# A minibinder interface on rice ORR41

A loop proline is the landmark of this site on ORR41, a two-component response regulator from Oryza sativa subsp. japonica. Beside it runs a helix whose exposed face carries isoleucine, valine and alanine side chains, with glutamates and lysines around the rim.

Target sequence, possibly a single domain of the protein: MARKMIRVLLVEDEEINRVVARAALKAAGGGDVVDEAENGEVAVQRVRDAAAPYDLVLMDKQMPVMDGHEATRRIRGMGVTTPIVAVSSDGLPADVDAFITAGADDFTSKPLSKEKLGVILAKFRLA

Starting minibinder, 88 residues: SNAEEQRLAVAEIEQAVGETSNERFKRLLRRFLRLFARGAGGIDARVMRRLLHYFVRQFATNPEAAIEAFEDYLDLLAEEVEERIRAQ

Computed backbone of the complex, before any changes:
């Protein structure tokens, strides 16, 4: 059977981190459509304006303008149930708790890789 | 992406190869150098230098994760380089 096309919103303010994330998504088979948002405010707008729902949101923790916690809260406030996976430079327990409280479904650390994204895609039945 | 930026990028990658003792990471750096050389003109040298610095820094703190992410990137870069060559 043909694999489902996967639409991902990649929310990340640093260009190099986006380059690495795109490569990992491509390698994991989850990067059929990747839209980018450079901060949480743009991410909220992308979700609001999307013609079709995203299958996955990769939400960076720390960003200018609007951070990932606030963006996650706002996306959930819109009634959106898309899997949101928080991405951060470390995996401190307090950070994980804060993201889950904001409405994130999972947490992973940088750098993103095929291995990490493979686990995520399988968890949400996107692979 | 001028000639000077390209020379700096090549020199920095070559320096990183010489400084690393980890054979797997060294092979990835050499692969990076070869792909950059083949795809020069279509790849922004400033971005390549930032990627080099990023992966070297990641390797210093989390070697296995850095190697995995670097390999993913190099696989994508190899596809982009091949596609550019084919489009000529």
């Amino acid at each position: 059977m043909a694999r489902k096309m996967i639409r991902v919103l990649l929310v990340e303010d640093e260009e190099i981190n986006r380059v690495v994330a795109r490569a990992a998504l491509k390698a994991a088979g989850g990067g059929d459509v990747v839209d980018e948002a450079e901060n949480g405010e743009v991410a909220v707008q992308r979700v609001r304006d999307a013609a079709a729902p995203y299958d996955l949101v990769l939400m960076d923790k720390q960003m200018p303008v609007m951070d990932g916690h606030e963006a996650t809260r706002r996306i959930r406030g819109m009634g959106v149930t898309t899997p949101i996976v928080a991405v951060s430079s470390d995996g401190l327990p307090a950070d994980v708790d804060a993201f889950i409280t904001a409405g994130a479904d999972d947490f992973t650390s940088k750098p993103l890789s095929k291995e990490k994204l493979g686990v995520i895609l399988a968890k949400f039945r996107l692979a | 992406s001028n000639a000077e930026e390209q020379r700096l990028a090549v020199a920095e990658i070559e320096q990183a190869v010489g400084e690393t003792s980890n054979e797997r990471f060294k092979r990835l750096l050499r692969r990076f150098l070869r792909l950059f050389a083949r795809g020069a003109g279509g790849i922004d040298a400033r971005v390549m230098r930032r990627l080099l610095h990023y992966f070297v820094r990641q390797f210093a703190t989390n070697p296995e994760a850095a190697i995995e992410a670097f390999e993913d990137y190099l696989d994508l870069l190899a596809e982009e380089v091949e596609e550019r060559i084919r489009a000529q």

All structures and changes in binding described here are computational predictions, not experimental observations.

The binder meets the target with two helices. From helix 3, L51, Y54 and F55 cover the target's I16, V19 and V20, while R50 pairs with its E15. From helix 4, A65 and A69 rest against the target's P111, D72 lies between the target helix and the start of the helix at K114, and E79 pairs with the target's K26. Each design is made from the best one so far, called the reference, and compared with it.

## Helix 4 and the edge of helix 3

The first design combines A65Y, A69I and D72Q. In the starting binder both alanines touch the target's P111. D72 fits against target residues A23, A24, A27, S113 and K114, and hydrogen bonds to the K114 backbone.

Predicted affinity falls steeply. Y65 reaches the target's P111, L112 and S113 and bonds to the L112 backbone, while I69 meets A24 instead of P111. Q72 keeps only A23 and A27, without the backbone bond, and the binder's F55 leaves the target's V20. Larger side chains probably unseat a close-fitting helix, though this design cannot assign blame to any one of them.

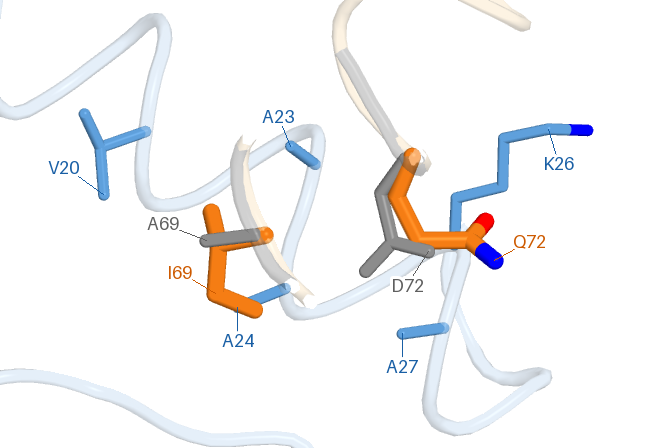
D72Q and A69I near target V20, A23, A24, K26 and A27, with the old binder laid onto the new pose, old side chains in gray, new ones in orange and target residues in blue. Throughout, dashed lines are the polar contacts of just the one model drawn; only those that persist from model to model count as bonds in the text.

V47L lengthens a helix 3 side chain that only grazes the target's E15 and I16. Predicted affinity rises, and this design becomes the reference. L47 makes the same marginal contact, so the interface does not explain the gain. Leucine suits a helix better than the β-branched valine does, and may steady this part of the binder.

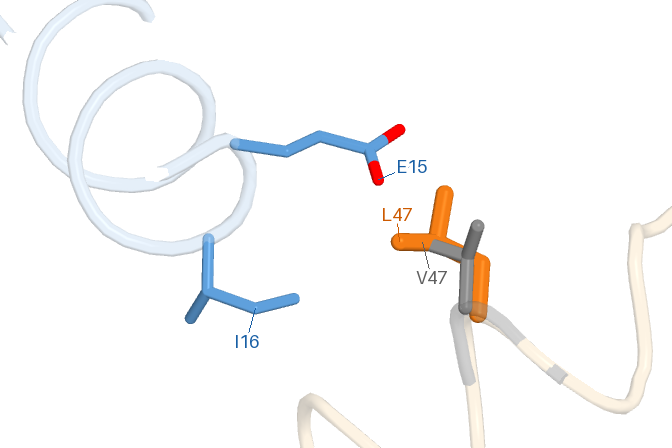
V47L beside target E15 and I16.

The next design makes A65D, E71R and L76A on helix 4. In the reference, A65 touches the target's P111, E71 has no lasting target contact, and L76 lies against A23 and K26.

The result is a rise in predicted affinity, and all three mutations join L47 in the reference. D65 stays against P111 and adds a salt bridge to the target's K116. R71 finds no steady partner, and A76 touches only A23. The new charge pair is the most visible explanation, but none of these mutations is tested alone.

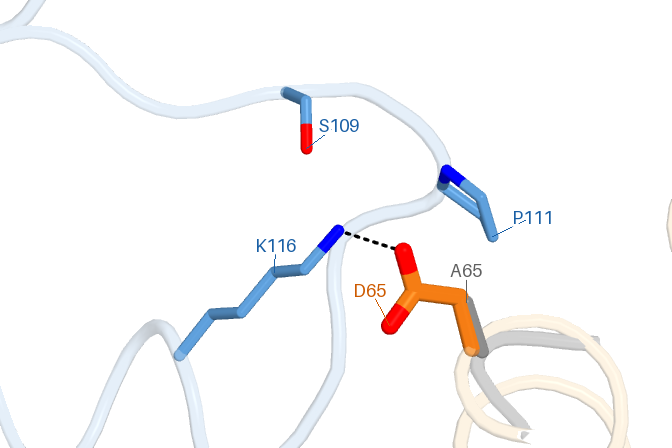
A65D with target S109, P111 and K116.

## The hydrophobic patch and the scaffold behind it

Y73F removes the hydroxyl from a helix 4 tyrosine that leans on the target's V19. Predicted affinity is essentially unchanged, and the reference keeps tyrosine. F73 still meets V19, although the binder's D72 loses touch with the target's A27. The hydroxyl appears to contribute little against this nonpolar surface.

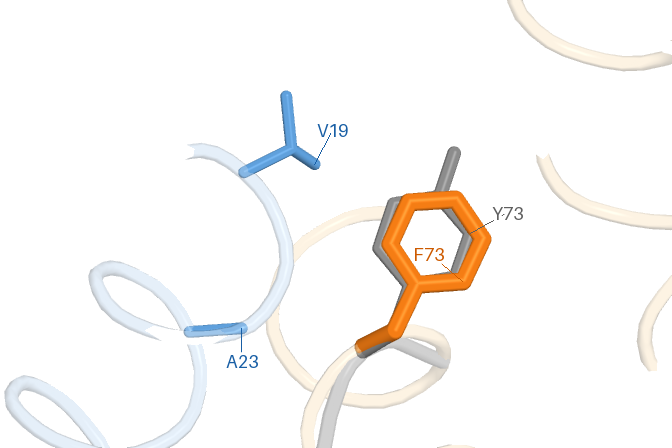
Y73F near target V19 and A23.

V10I, A40V and V56L enlarge residues in helix 1, a loop and helix 3, respectively, none in regular contact with the target. Predicted affinity holds level, so they are not carried forward. The new side chains also stay clear of the interface. Elsewhere, the binder's Y54 gains a hydrogen bond to the target's N17 and Y73 reaches A23, while D72 slips off A23 and A27. These shifts seem either minor or mutually offsetting.

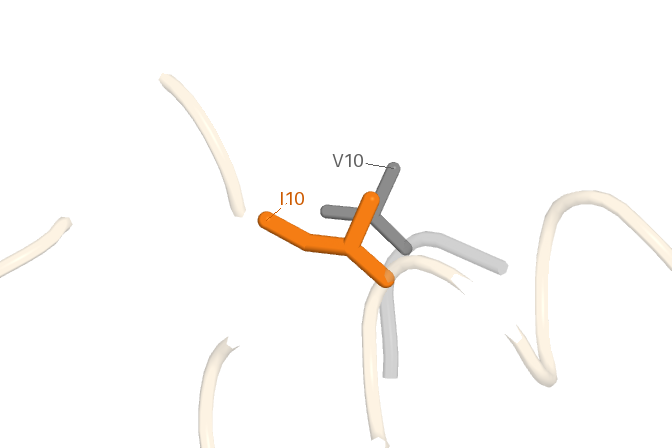
V10I, with no target residue near enough to draw.

L51I, Y54S and Y73V alter the residues covering the hydrophobic patch. The binder's L51 touches the target's I16 and V19, Y54 touches I16 and V20, and Y73 touches V19.

There is little change in predicted affinity, and the reference stands. I51 and S54 only brush the patch, but V73 settles against V20 and the binder's Q58 reaches P111. D72 loses the target's A27 and S113, and the binder's E68 is no longer near the like-charged E15-distant rim residue E115. New contacts may compensate for lost ones, which would suggest that the patch accepts more than one arrangement.

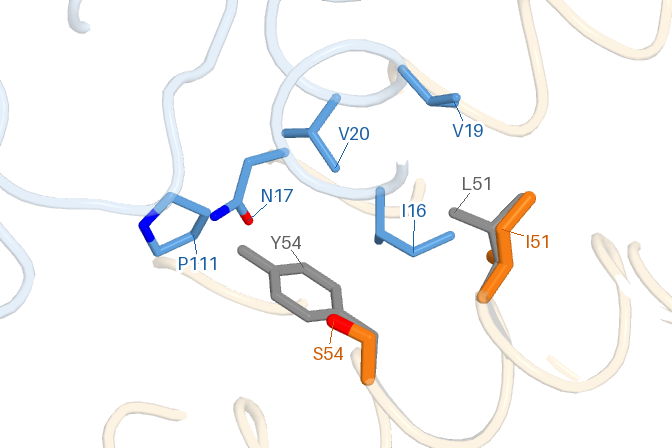
Y54S and L51I with target I16, N17, V19, V20 and P111.

## The alanine face and its surroundings

D72E adds a methylene group while keeping the charge. The aspartate sits against the target's A23, A24, A27, S113 and K114 and bonds to the K114 backbone.

Predicted affinity falls sharply. E72 retains that bond and its contacts with A27, S113 and K114, but loses A23 and A24. Added contacts from the binder's E68 to S113 and Y73 to A23 do not make up the difference. Charge and hydrogen bonding are evidently insufficient. The likely requirement is a side chain short enough to reach the backbone while lying close to the alanines, which also fits the design containing D72Q.

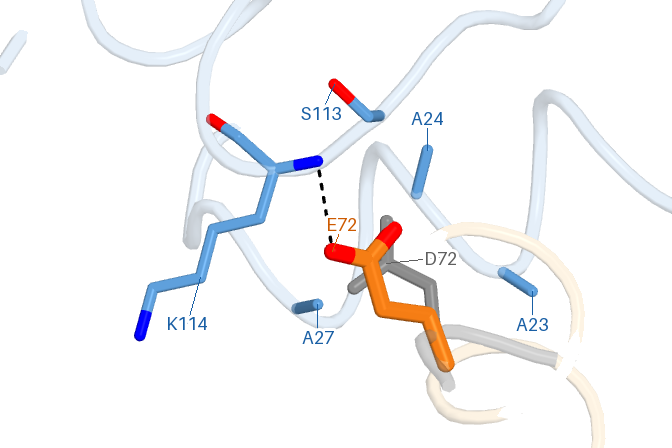
D72E among target A23, A24, A27, S113 and K114.

Another design joins V10I and Q15R in helix 1 with H53R in helix 3, all at positions without a steady target partner. Predicted affinity stays about the same, and the reference is retained. Neither the arginines nor the isoleucine engages the target, which probably explains the flat result. The binder's E68 gains a hydrogen bond to the target's S113 and Y73 meets A23, with no evident benefit.

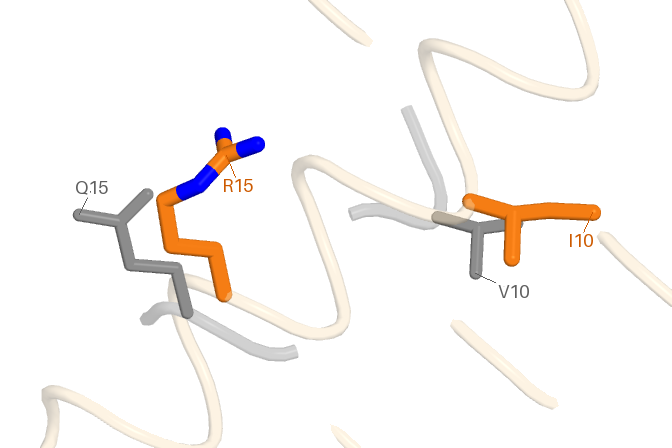
V10I and Q15R, with no target residue within drawing range.

E79Q neutralizes the helix 4 glutamate that forms a salt bridge with the target's K26. Predicted affinity hardly moves, and E79 stays. Q79 hydrogen bonds to the same lysine, while the target's A23 trades contact with D72 for contact with Y73. A neutral polar partner seems adequate here, perhaps because water weakens charge pairs at the edge of an interface.

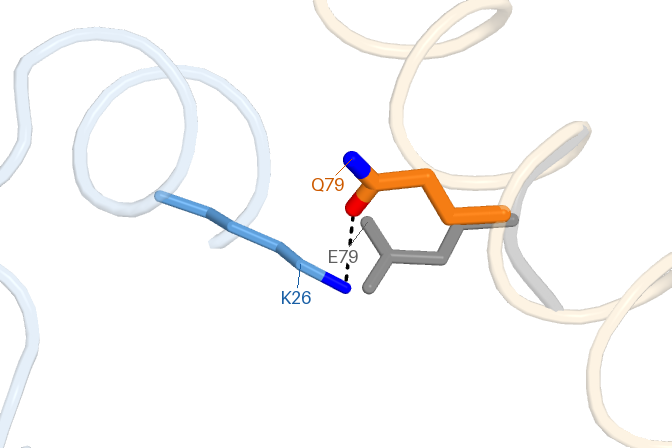
E79Q beside target K26.

## Helix 4 along the proline loop and target helix

D65W places a large aromatic ring where aspartate touches the target's P111 and pairs with K116. Predicted affinity falls, and D65 is kept. W65 contacts V20 and P111 and bonds to the L112 backbone, but the salt bridge is gone. The binder's A69 also leaves P111, D72 leaves A24, and R71 comes near the positively charged K114 of the target.

The lost charge pair and a displaced helix 4 probably outweigh the new contacts. Tyrosine at this position makes a similar backbone bond in the first design, where predicted affinity also falls.

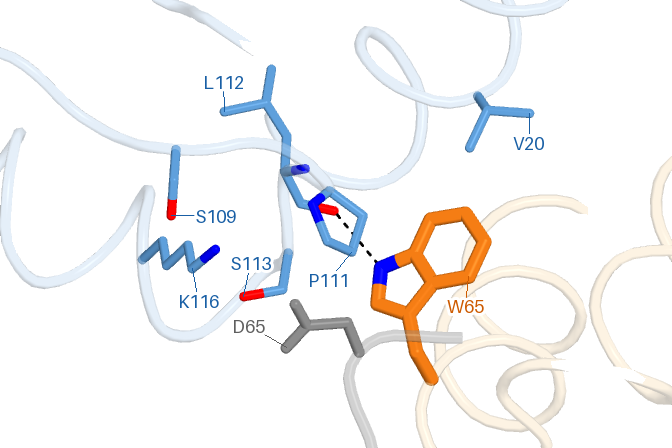
D65W with target V20, S109, P111, L112, S113 and K116.

L51M, D72F and A76F come together in the next design. Beforehand, L51 covers the target's I16 and V19, D72 spans the alanine face and the K114 backbone, and A76 touches A23.

A large fall in predicted affinity follows. M51 keeps the leucine's partners, F76 touches A23 and K26, and L47 now rests against the target's E15. F72, however, holds only A27 and K114, and its ring cannot form the backbone bond. The binder's D65 loses both P111 and K116, and F55 loses V20. D72F is the leading suspect given the other changes at that position, although bulk at 76 may contribute.

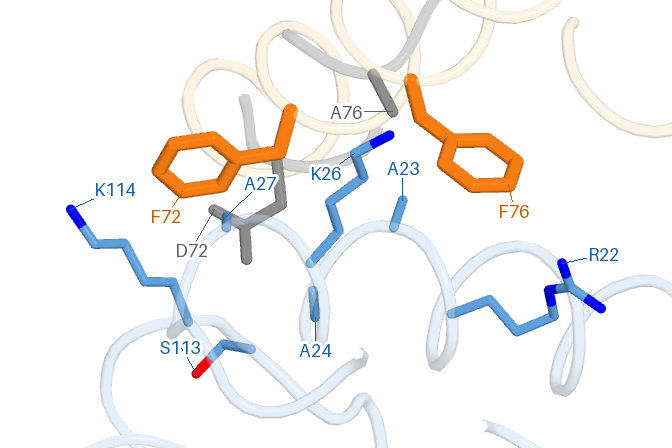
D72F and A76F with target R22, A23, A24, K26, A27, S113 and K114.

## Helix 3 and the acidic rim

V56L, now on its own, changes a helix 3 residue that makes no sustained contact with the target. Predicted affinity is about level, and valine remains. L56 is likewise out of contact, and the only interface change is that D72 loses the target's S113. As in the earlier combination, this position seems to accept either side chain.

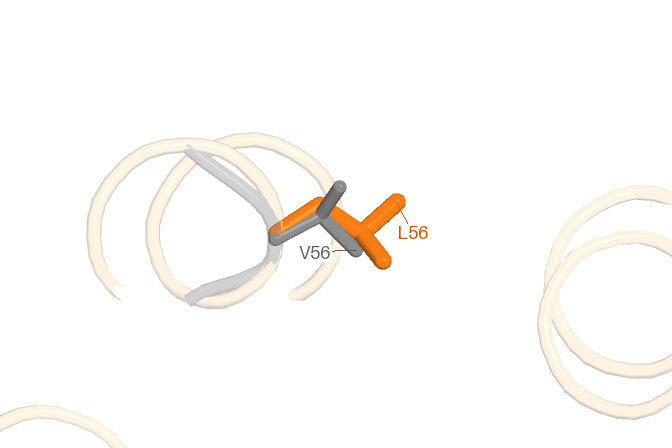
V56L, with no target residue close enough to show.

R50M replaces the helix 3 arginine that pairs with the target's E15 and lies along I16. No appreciable change in predicted affinity results, and the reference keeps R50. M50 preserves the I16 contact while the binder's R46 takes over the salt bridge, which plausibly cushions the loss. Farther away, E68 moves from the target's E115 and D72 from S113.

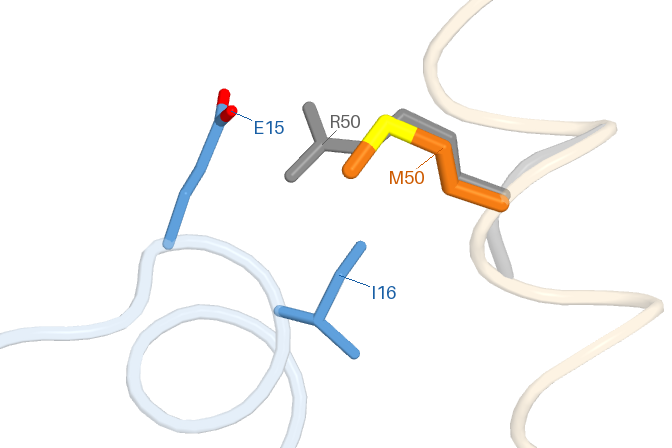
R50M beside target E15 and I16.

E68N puts a shorter, neutral side chain in place of a helix 4 glutamate that sits close to the target's E115. Predicted affinity rises slightly, making this the reference. N68 rests against E115, and the binder's R71 now forms a salt bridge with that glutamate. D72 loses S113 and itself comes near E115.

Exchanging a repulsion for an attraction probably helps, with the approach of D72 perhaps limiting the gain. Separation alone may be insufficient, since E68 also moves away from E115 in designs that do not improve.

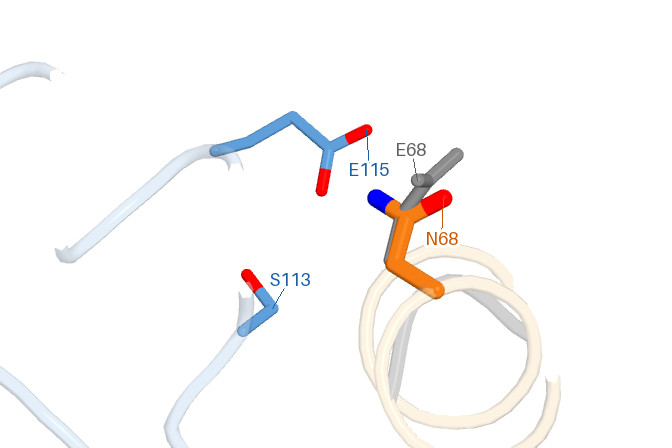
E68N near target S113 and E115.

## The whole interface

The best design overall carries V47L, A65D, E68N, E71R and L76A. Its predicted affinity is far above that of the start, and its interface is modelled with confidence.

Final sequence: SNAEEQRLAVAEIEQAVGETSNERFKRLLRRFLRLFARGAGGIDARLMRRLLHYFVRQFATNPEDAINAFRDYLDALAEEVEERIRAQ

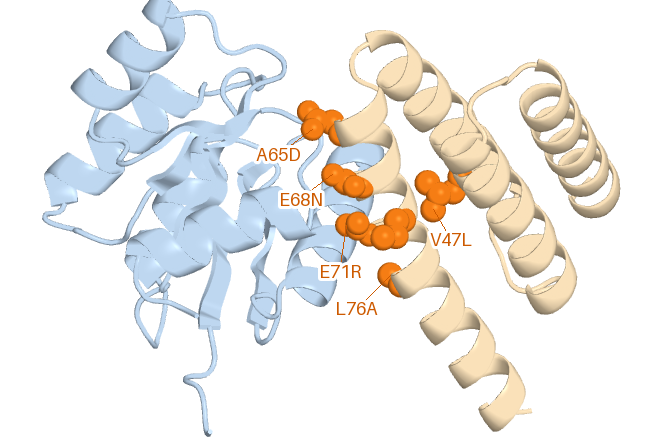
The final complex, with the target in pale blue, the binder in pale orange and side chains that differ from the start as orange spheres.

The predictions favor, above all, aspartate at binder position 72, bonded to the target's K114 backbone and close against its alanine face. Every design that replaces it fares much worse, even with glutamate. Its contacts with A23, A27 or S113 can lapse without evident cost, whereas position 72 loses A24 in every design whose predicted affinity falls.

Around that anchor, the favored helix 4 is compact and matched to the target's charges: aspartate at 65 beside P111 and K116, alanines at 69 and 76, and neutral asparagine at 68 with arginine at 71 facing E115. The evidence for 69, 71 and 76 comes from combined mutations and is less certain. Position 79 can meet K26 with either glutamate or glutamine.

On helix 3, leucine is preferred to valine at 47. Binder positions 51, 54, 55 and 73 supply nonpolar cover for the target's I16, V19 and V20, with some latitude at 51, 54 and 73, and an arginine at 50 or 46 can pair with E15. The changes to avoid are a longer side chain at 72, a large aromatic at 65, and probably any added bulk where helix 4 lies closest to the target.